Researcher: The target is a plasmid maintenance system killer protein from Alphaproteobacteria, possibly just one domain of it, and the binder is a 74-residue minibinder.

Target sequence: MKIEFRDKRLALIRTERANELRLPFAVIRSCRAKLVAIESAPDERTLRNWKSLNYKKLENDKEGRRQIRINDQFRIVFTLEETTSPPIGVILEIGDTH

Starting binder: SEEEEEEEEEEELLEFVYEFEEALEIMSKNKIKPSKKVQKELIDLVKEAIKITKNPELKKEFKSALIKLKKIFQ

The predicted pose of the binder on its target:
């Protein structure tokens, strides 16, 4: 599926300026790997079946947000635009979630 | 310790790469192939891991994974 960033600053994660996001290097590296996985996936089912991603659709969320795990502290939060082919994963947040 | 945390992160990345290889083989069986951009990005991630990883056993496993990825993408 395609990836878009709601906030242009988040797109820095895939550039040589990723350190400007003030994230640990290991988080940046893992995030890049997980973004490649999202891009490789043809649909949501692929992500749902991908055990190491810990894919979850957030309960009681009006925006239909999903998350995948980076580590114990960090998540990638995104929504899916499924009206297009390929679908679009819209990245909303790369950061600490409770 | 920092060394234990770094090694755990490297082990997690290696397991993710192994799982990615399985996903790619399933996609291949369904005649789905990732874009050249995705192929390059994954290859580059593993190459960087080889360069950075200090544990010789993990470095060897990353090198083996790189060879397998290149065969998958042929």
């Amino acid at each position: 599926m395609k990836i878009e960033f709601r906030d242009k600053r988040l797109a820095l994660i895939r550039t040589e300026r990723a350190n400007e996001l003030r994230l640990p290097f290991a988080v940046i590296r893992s995030c890049r790997a997980k973004l490649v996985a999202i891009e490789s996936a043809p649909d949501e089912r692929t992500l749902r079946n991908w055990k190491s991603l810990n894919y979850k659709k957030l309960e009681n969320d009006k925006e239909g947000r999903r998350q995948i795990r980076i580590n114990d502290q960090f998540r990638i939060v995104f929504t899916l635009e499924e009206t297009t082919s390929p679908p679009i994963g819209v990245i909303l947040e790369i950061g600490d979630t409770h | 310790s920092e060394e234990e945390e770094e090694e755990e992160e490297e082990e997690e990345l290696l397991e993710f790469v192994y799982e990615f290889e399985e996903a790619l083989e399933i996609m291949s069986k369904n005649k789905i192939k990732p874009s050249k951009k995705v192929q390059k990005e994954l290859i580059d991630l593993v190459k960087e891991a080889i360069k950075i990883t200090k544990n010789p056993e993990l470095k060897k496993e990353f090198k083996s994974a790189l060879i397998k990825l290149k065969k998958i993408f042929q």

What is the site like?

Modeller: It is mostly helical. The target offers nonpolar surface at Ala33, Val36, Ala37, Leu53 and the loop residue Trp50, alongside polar Ser40 and Ser52 and charged Arg14 and Glu39. The binder meets it mainly with two helices. Every structure, and every gain, loss or tie I describe, is computed rather than measured.

Researcher: Each change is made to the running best, initially the starting binder. Does Phe20Trp improve predicted affinity?

Modeller: No, predicted affinity drops sharply. Phe20, in the binder's first helix, rests against the target's Val36, Ala37, Ser40 and Trp50. With tryptophan, the binder has no reliable placement. The larger ring may not fit, though that is only an inference.

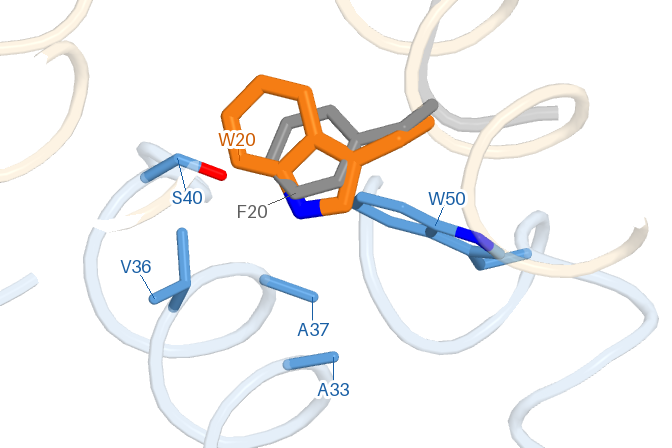
Phe20Trp near target Val36, Ala37, Ser40 and Trp50, with the old side chain gray, the new one orange and target residues blue. Here and below, any dashes link polar atoms that lie close in one sampled model; a bond that most other predictions lack is treated as absent in the text.

Researcher: What would you expect from Glu10Val/Glu19Ile/Glu41Asn?

Modeller: Expect much weaker binding, with an uncertain pose. Binder Glu10 only grazes target Arg29, but Glu19 hydrogen-bonds to the target's Ser52 and Lys51 backbone, and Glu41 forms a salt bridge with target Arg14. Isoleucine cannot make those side-chain hydrogen bonds and asparagine has no charge, but I can't single out a cause.

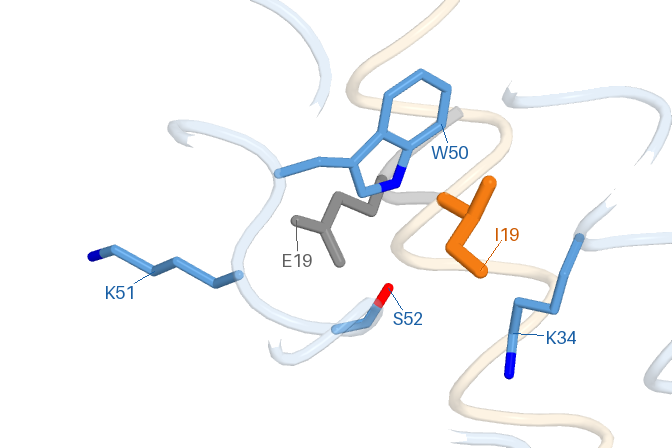
Glu19Ile laid onto the earlier pose, near target Trp50, Lys51 and Ser52.

Researcher: Claim: Glu41Arg is a better binder than the running best. Agree or disagree?

Modeller: Agree, it is predicted to bind far better, and becomes the running best. In the second helix, Glu41 pairs with target Arg14 but sits near the like-charged Glu39. Arginine reverses this, bridging to Glu39 while lying against Arg14 and Val36. Binder Lys37 leaves both charged residues, Leu13 leaves target Arg29, and Pro34 reaches target Ser40. Pairing position 41 with Glu39 apparently outweighs having a positive neighbour.

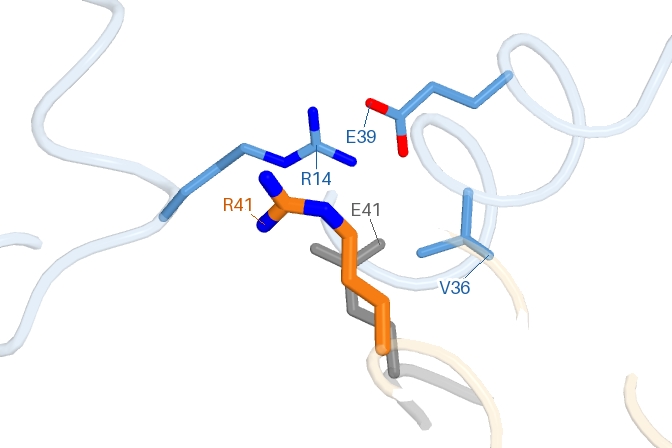
Glu41Arg among target Arg14, Val36 and Glu39.

Researcher: Is Arg41Tyr predicted to be an improvement?

Modeller: No, a large predicted step backward. Tyrosine still touches the target's Arg14 and Val36, but the salt bridge to Glu39 disappears. That suggests covering this surface is not enough without the charge.

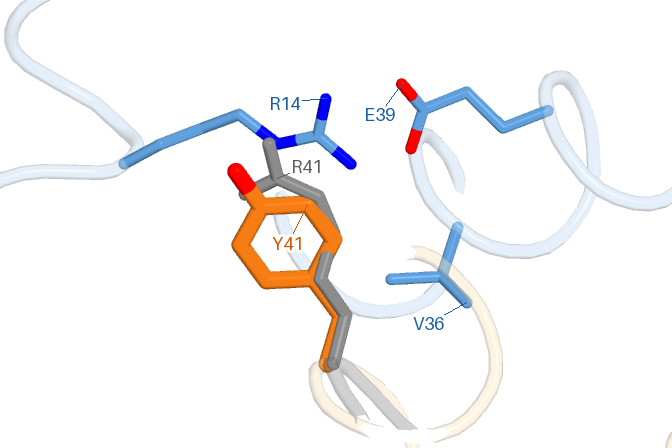
Arg41Tyr beside target Arg14, Val36 and Glu39.

Researcher: True or false: Arg41Lys changes predicted binding very little.

Modeller: True. Lysine keeps the bridge to target Glu39 and the contact with Arg14, though it loses Val36. A long, positive side chain seems to be what counts. With no predicted gain, Arg41 stays.

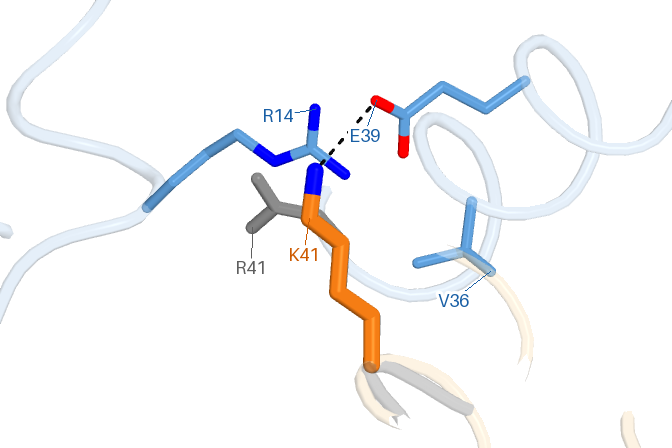
Arg41Lys beside target Arg14, Val36 and Glu39.

Researcher: Would Phe16Trp/Arg41Glu/Ile52Tyr make the binder better?

Modeller: Probably not; it looks far worse in the prediction. Phe16, in the first helix, touches the target's Ala33, Lys34, Ala37, Trp50 and Leu53, and tryptophan loses Trp50 and Leu53. Binder position 52, in the second helix, gives up target Phe25 and only skims Arg29. Glu41 restores a charge arrangement already predicted to be much poorer, so the cost of the other changes is unclear.

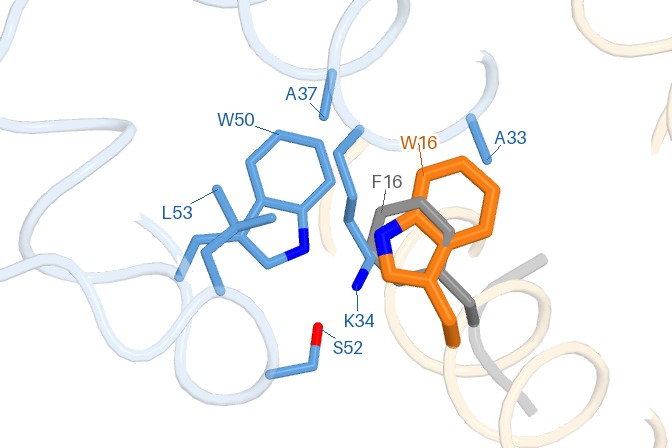
Phe16Trp with target Ala33, Lys34, Ala37, Trp50 and Leu53.

Researcher: Does Glu9Gln/Glu19Ser/Leu42Glu improve predicted affinity?

Modeller: No, predicted affinity falls steeply, and the docking becomes unreliable. In the running best, Glu9 touches target Ala26, Glu19 hydrogen-bonds to target Ser52, and Leu42 brushes target Val36. A charge in place of Leu42 might disturb nonpolar packing, but these changes can't be judged separately.

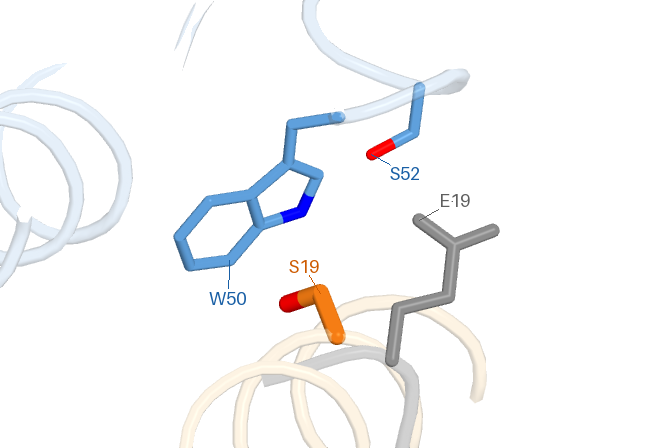
Glu19Ser laid onto the earlier pose, near target Trp50 and Ser52.

Researcher: What would you expect from Glu19Arg alone?

Modeller: Expect much weaker binding. Arginine touches target Ser52 but loses glutamate's hydrogen bond, and a new contact between binder Ile52 and target Arg29 doesn't compensate. Position 19 may need a group able to accept a hydrogen bond, which arginine's side chain cannot.

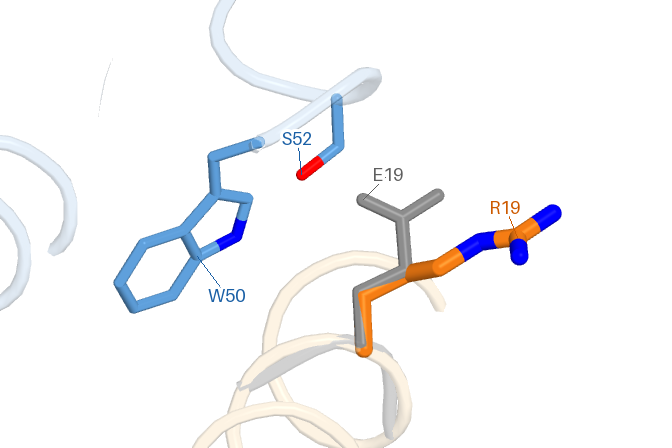
Glu19Arg near target Trp50 and Ser52.

Researcher: Claim: Pro34Leu/Leu42Val/Ile52Val beats the running best. Agree or disagree?

Modeller: Disagree; it is predicted to bind far worse. Leu34, in the binder's loop, still meets target Ser40, and Val42 remains marginal at Val36, but Val52 loses target Phe25. Binder Phe20 also loses target Ala37, and Val38 loses Ser40. Removing a rigid proline and shortening two side chains may loosen the fit.

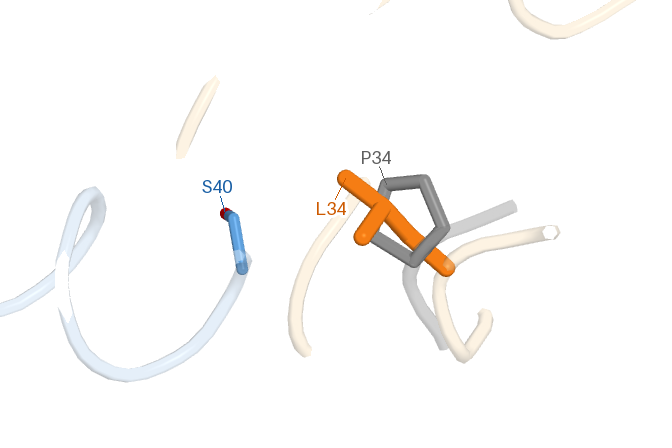
Pro34Leu beside target Ser40.

Researcher: Is Leu13Ile/Glu19Ile/Pro34Met a predicted improvement?

Modeller: No, the prediction is a big step backward, and the binder shifts. Position 13 loses its light contact with target Arg29 and Ala33, Ile19 trades the Ser52 hydrogen bond for contact with target Lys34, and Met34 stays on Ser40. Binder Glu12 and Glu15 gain salt bridges to Arg29 and Lys34 respectively, while Phe16 loses Lys34 and Ala37. The new ion pairs apparently cannot repay what is lost.

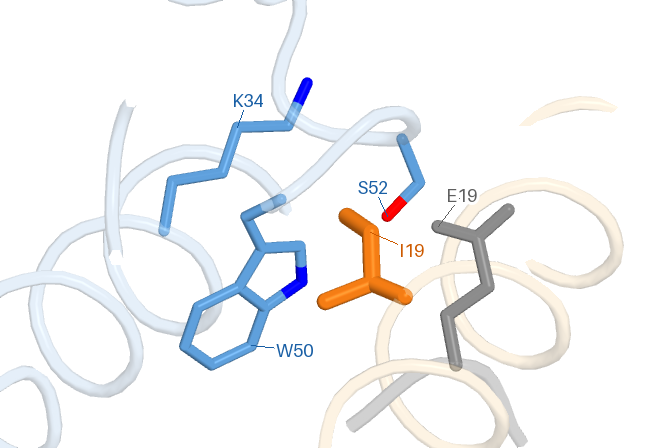
Glu19Ile with target Lys34, Trp50 and Ser52.

Researcher: True or false: Phe16Pro/Phe20Lys/Met27Phe changes predicted binding very little.

Modeller: False; predicted binding deteriorates greatly, again with a shifted pose. Pro16 keeps only target Ala33, and Lys20 has no lasting contact. Phe27 adds target Trp50 to methionine's contact with Ser40. Losing both central rings is a plausible cause, and proline may also distort the helix.

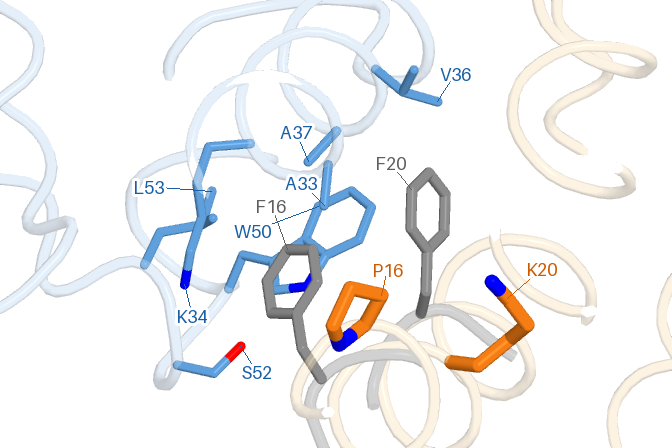
Phe16Pro and Phe20Lys with target Ala33, Val36, Ala37, Trp50 and Leu53.

Researcher: Would Phe20Tyr make the binder better?

Modeller: Probably not; it is predicted to be worse. Tyrosine gains a hydrogen bond to target Ser40 but loses Ala37. Binder Phe16 also loses target Leu53, while Pro34 and Val38 lose Ser40. As with tryptophan, I infer there is little room for anything beyond phenylalanine.

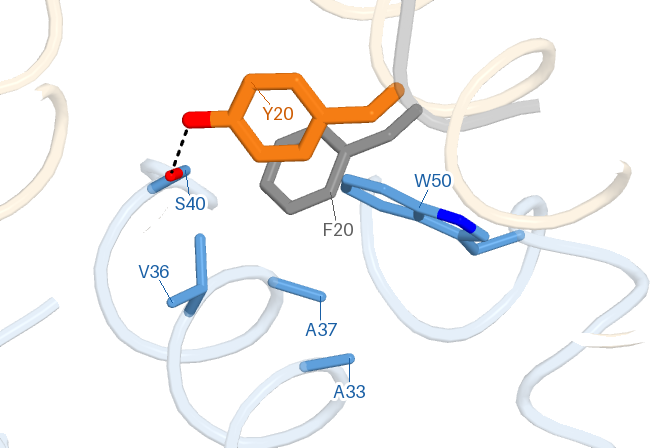
Phe20Tyr with target Val36, Ala37, Ser40 and Trp50.

Researcher: Does Arg41Ala/Leu42Phe/Leu45Glu improve predicted affinity?

Modeller: No, predicted affinity drops heavily, with no dependable pose. Alanine cannot bridge to target Glu39, phenylalanine adds bulk near target Val36, and glutamate replaces a second-helix leucine that rests on target Arg32 and Ala33. Any of these could contribute.

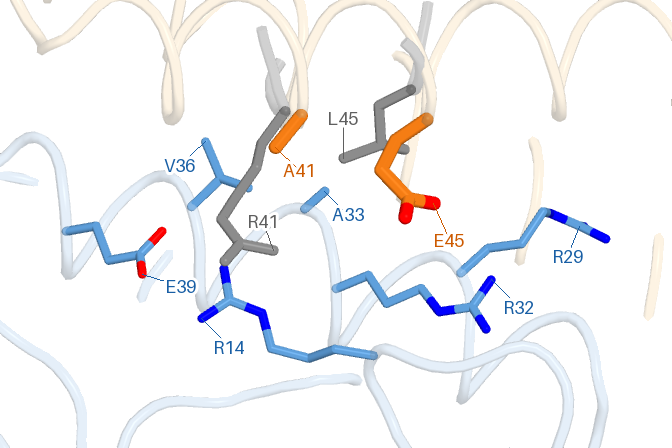
Leu45Glu and Arg41Ala with target Arg14, Arg32, Ala33, Val36 and Glu39.

Researcher: What would you expect from Phe20Asn/Arg41Leu/Leu45Ala?

Modeller: Expect far weaker binding, and again the placement is doubtful. The changes remove the ring against target Trp50, the charge facing Glu39 and much of the side chain on Arg32 and Ala33. Both helices give up contact groups, so the blame can't be divided.

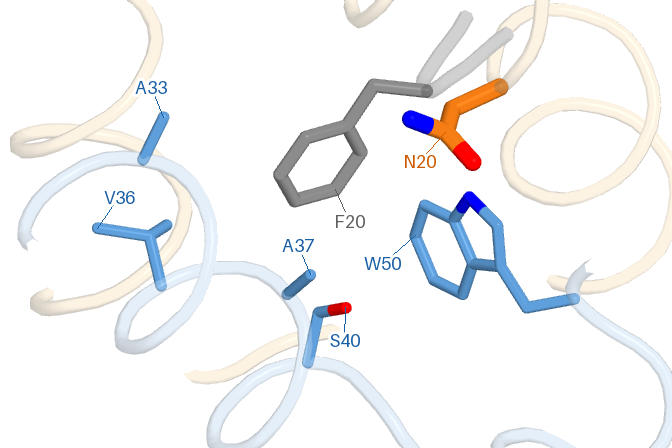
Phe20Asn laid onto the earlier pose, near target Val36, Ala37, Ser40 and Trp50.

Researcher: Claim: Met27Ser improves on the running best. Agree or disagree?

Modeller: Disagree; modelled binding is much worse. Met27, in the first helix, reaches target Ser40, whereas serine makes no consistent contact. Binder Glu19 and Ile32 gain contacts, but Phe16, Phe20 and Ala23 lose the target's Leu53, Ala37 and Trp50 respectively. Methionine's bulk may help seat the whole helix.

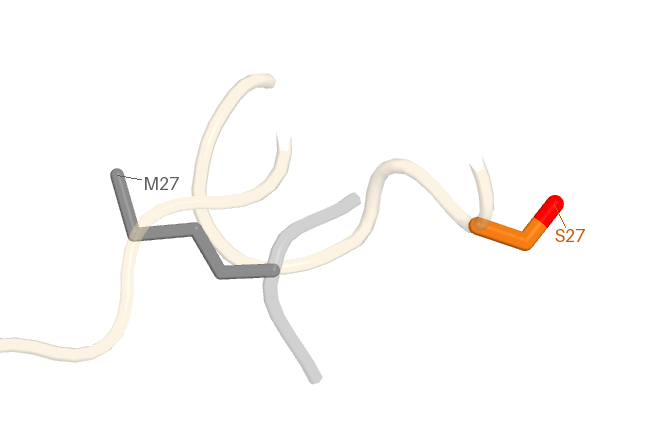
Met27Ser with the old binder laid onto the new pose and no target residue close enough to draw.

Researcher: Is Ile52Leu predicted to be an improvement?

Modeller: No, it is predicted to be roughly equal, so isoleucine stays. Both touch target Phe25, which suggests that a nonpolar side chain of this size serves with either branching.

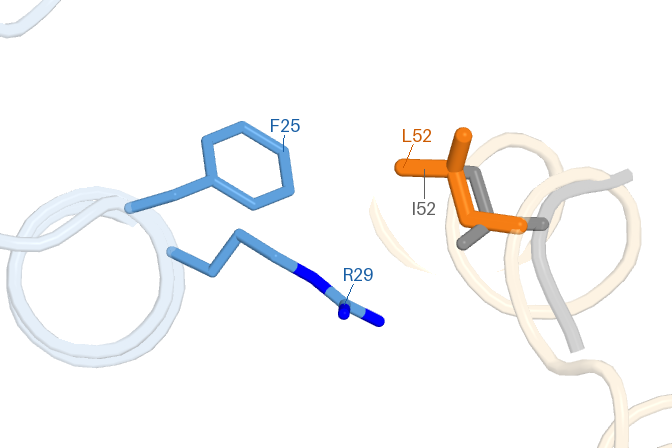
Ile52Leu near target Phe25 and Arg29.

Researcher: True or false: Phe16Tyr changes predicted binding very little.

Modeller: False; predicted binding deteriorates badly. Tyrosine hydrogen-bonds to the backbone of target Arg29 and keeps Ala33, but abandons Lys34, Ala37, Trp50 and Leu53. Binder Met27 also loses target Ser40. Like the tryptophan and proline mutants, this one misses Trp50 and Leu53 from position 16, so phenylalanine's shape seems particularly suited to that patch.

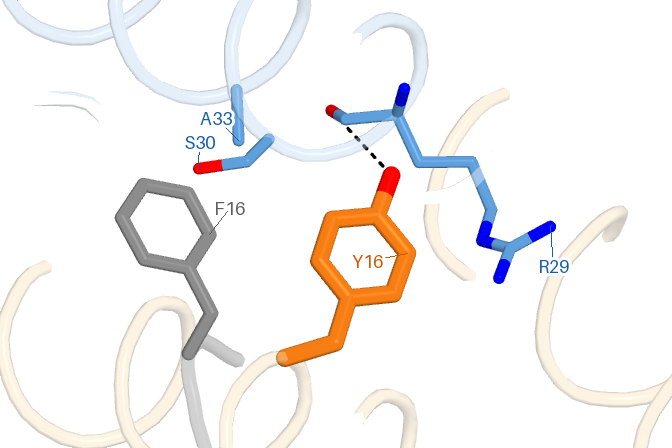
Phe16Tyr with the old binder laid onto the new pose, near target Arg29, Ser30 and Ala33.

Researcher: Would Glu19Ser/Ala23Lys/Val38Thr make the binder better?

Modeller: Probably, yes; it is predicted to bind better and becomes the running best. Ser19 keeps the hydrogen bond to target Ser52 and adds one to Trp50. Lys23 stays against Trp50 and bonds to the backbone of target Asn49. Thr38, similar in shape to valine, keeps target Glu39 and Ser40 while hydrogen-bonding to Glu39. Binder Leu13 also regains target Arg29. Adding polar bonds while preserving packing probably helps, but no single change earns the credit. Glu19Ser also appears in a mutant predicted to be far worse, so its companions matter.

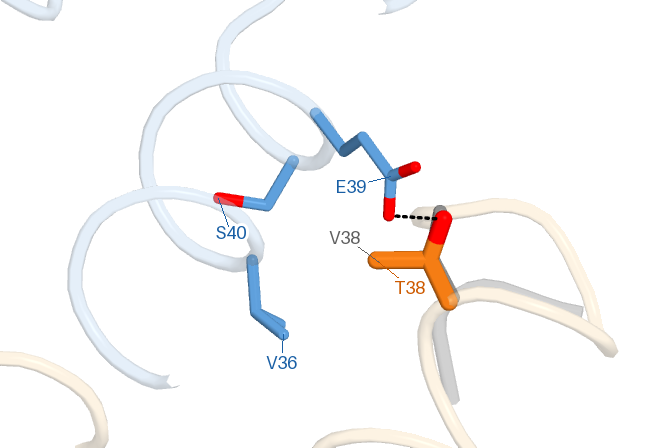
Val38Thr with target Val36, Glu39 and Ser40.

Researcher: Which design is best overall?

Modeller: The one carrying Glu19Ser/Ala23Lys/Val38Thr/Glu41Arg. It is predicted to bind far better than the start, with a confidently modelled interface.

Final binder: SEEEEEEEEEEELLEFVYSFEEKLEIMSKNKIKPSKKTQKRLIDLVKEAIKITKNPELKKEFKSALIKLKKIFQ

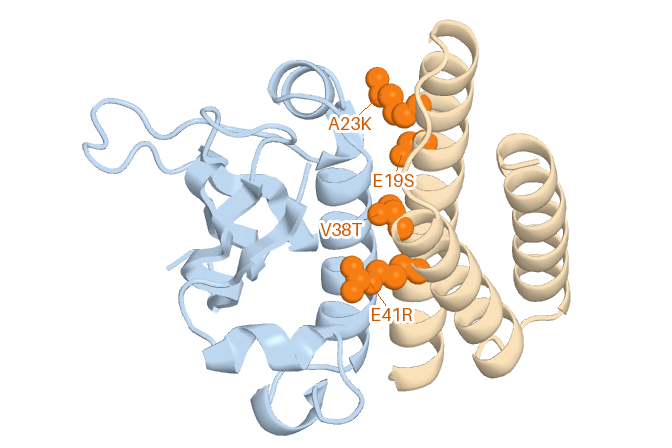
The final complex, with the target pale blue, the binder pale orange and side chains that differ from the start as orange spheres.

Researcher: What does this target want from a binder?

Modeller: The predictions favor phenylalanine at binder positions 16 and 20, covering the target's Ala33, Val36, Ala37, Trp50 and Leu53, and arginine or lysine at 41, facing target Glu39. Around them, they favor Ser19, Lys23 and Thr38 as a set, hydrogen-bonding to the target's Asn49, Trp50, Ser52 and Glu39. Isoleucine or leucine suits binder position 52, against target Phe25. Pro34 and Leu45 seem worth keeping, though they change only in combinations. Methionine is favored over serine at 27, despite having no clear target contact in the final model.

The predictions argue against larger or hydroxyl-bearing rings at 16 and 20, glutamate or tyrosine at 41, and arginine at 19. Here, new polar contacts accompany a predicted gain only when both phenylalanines keep their packing.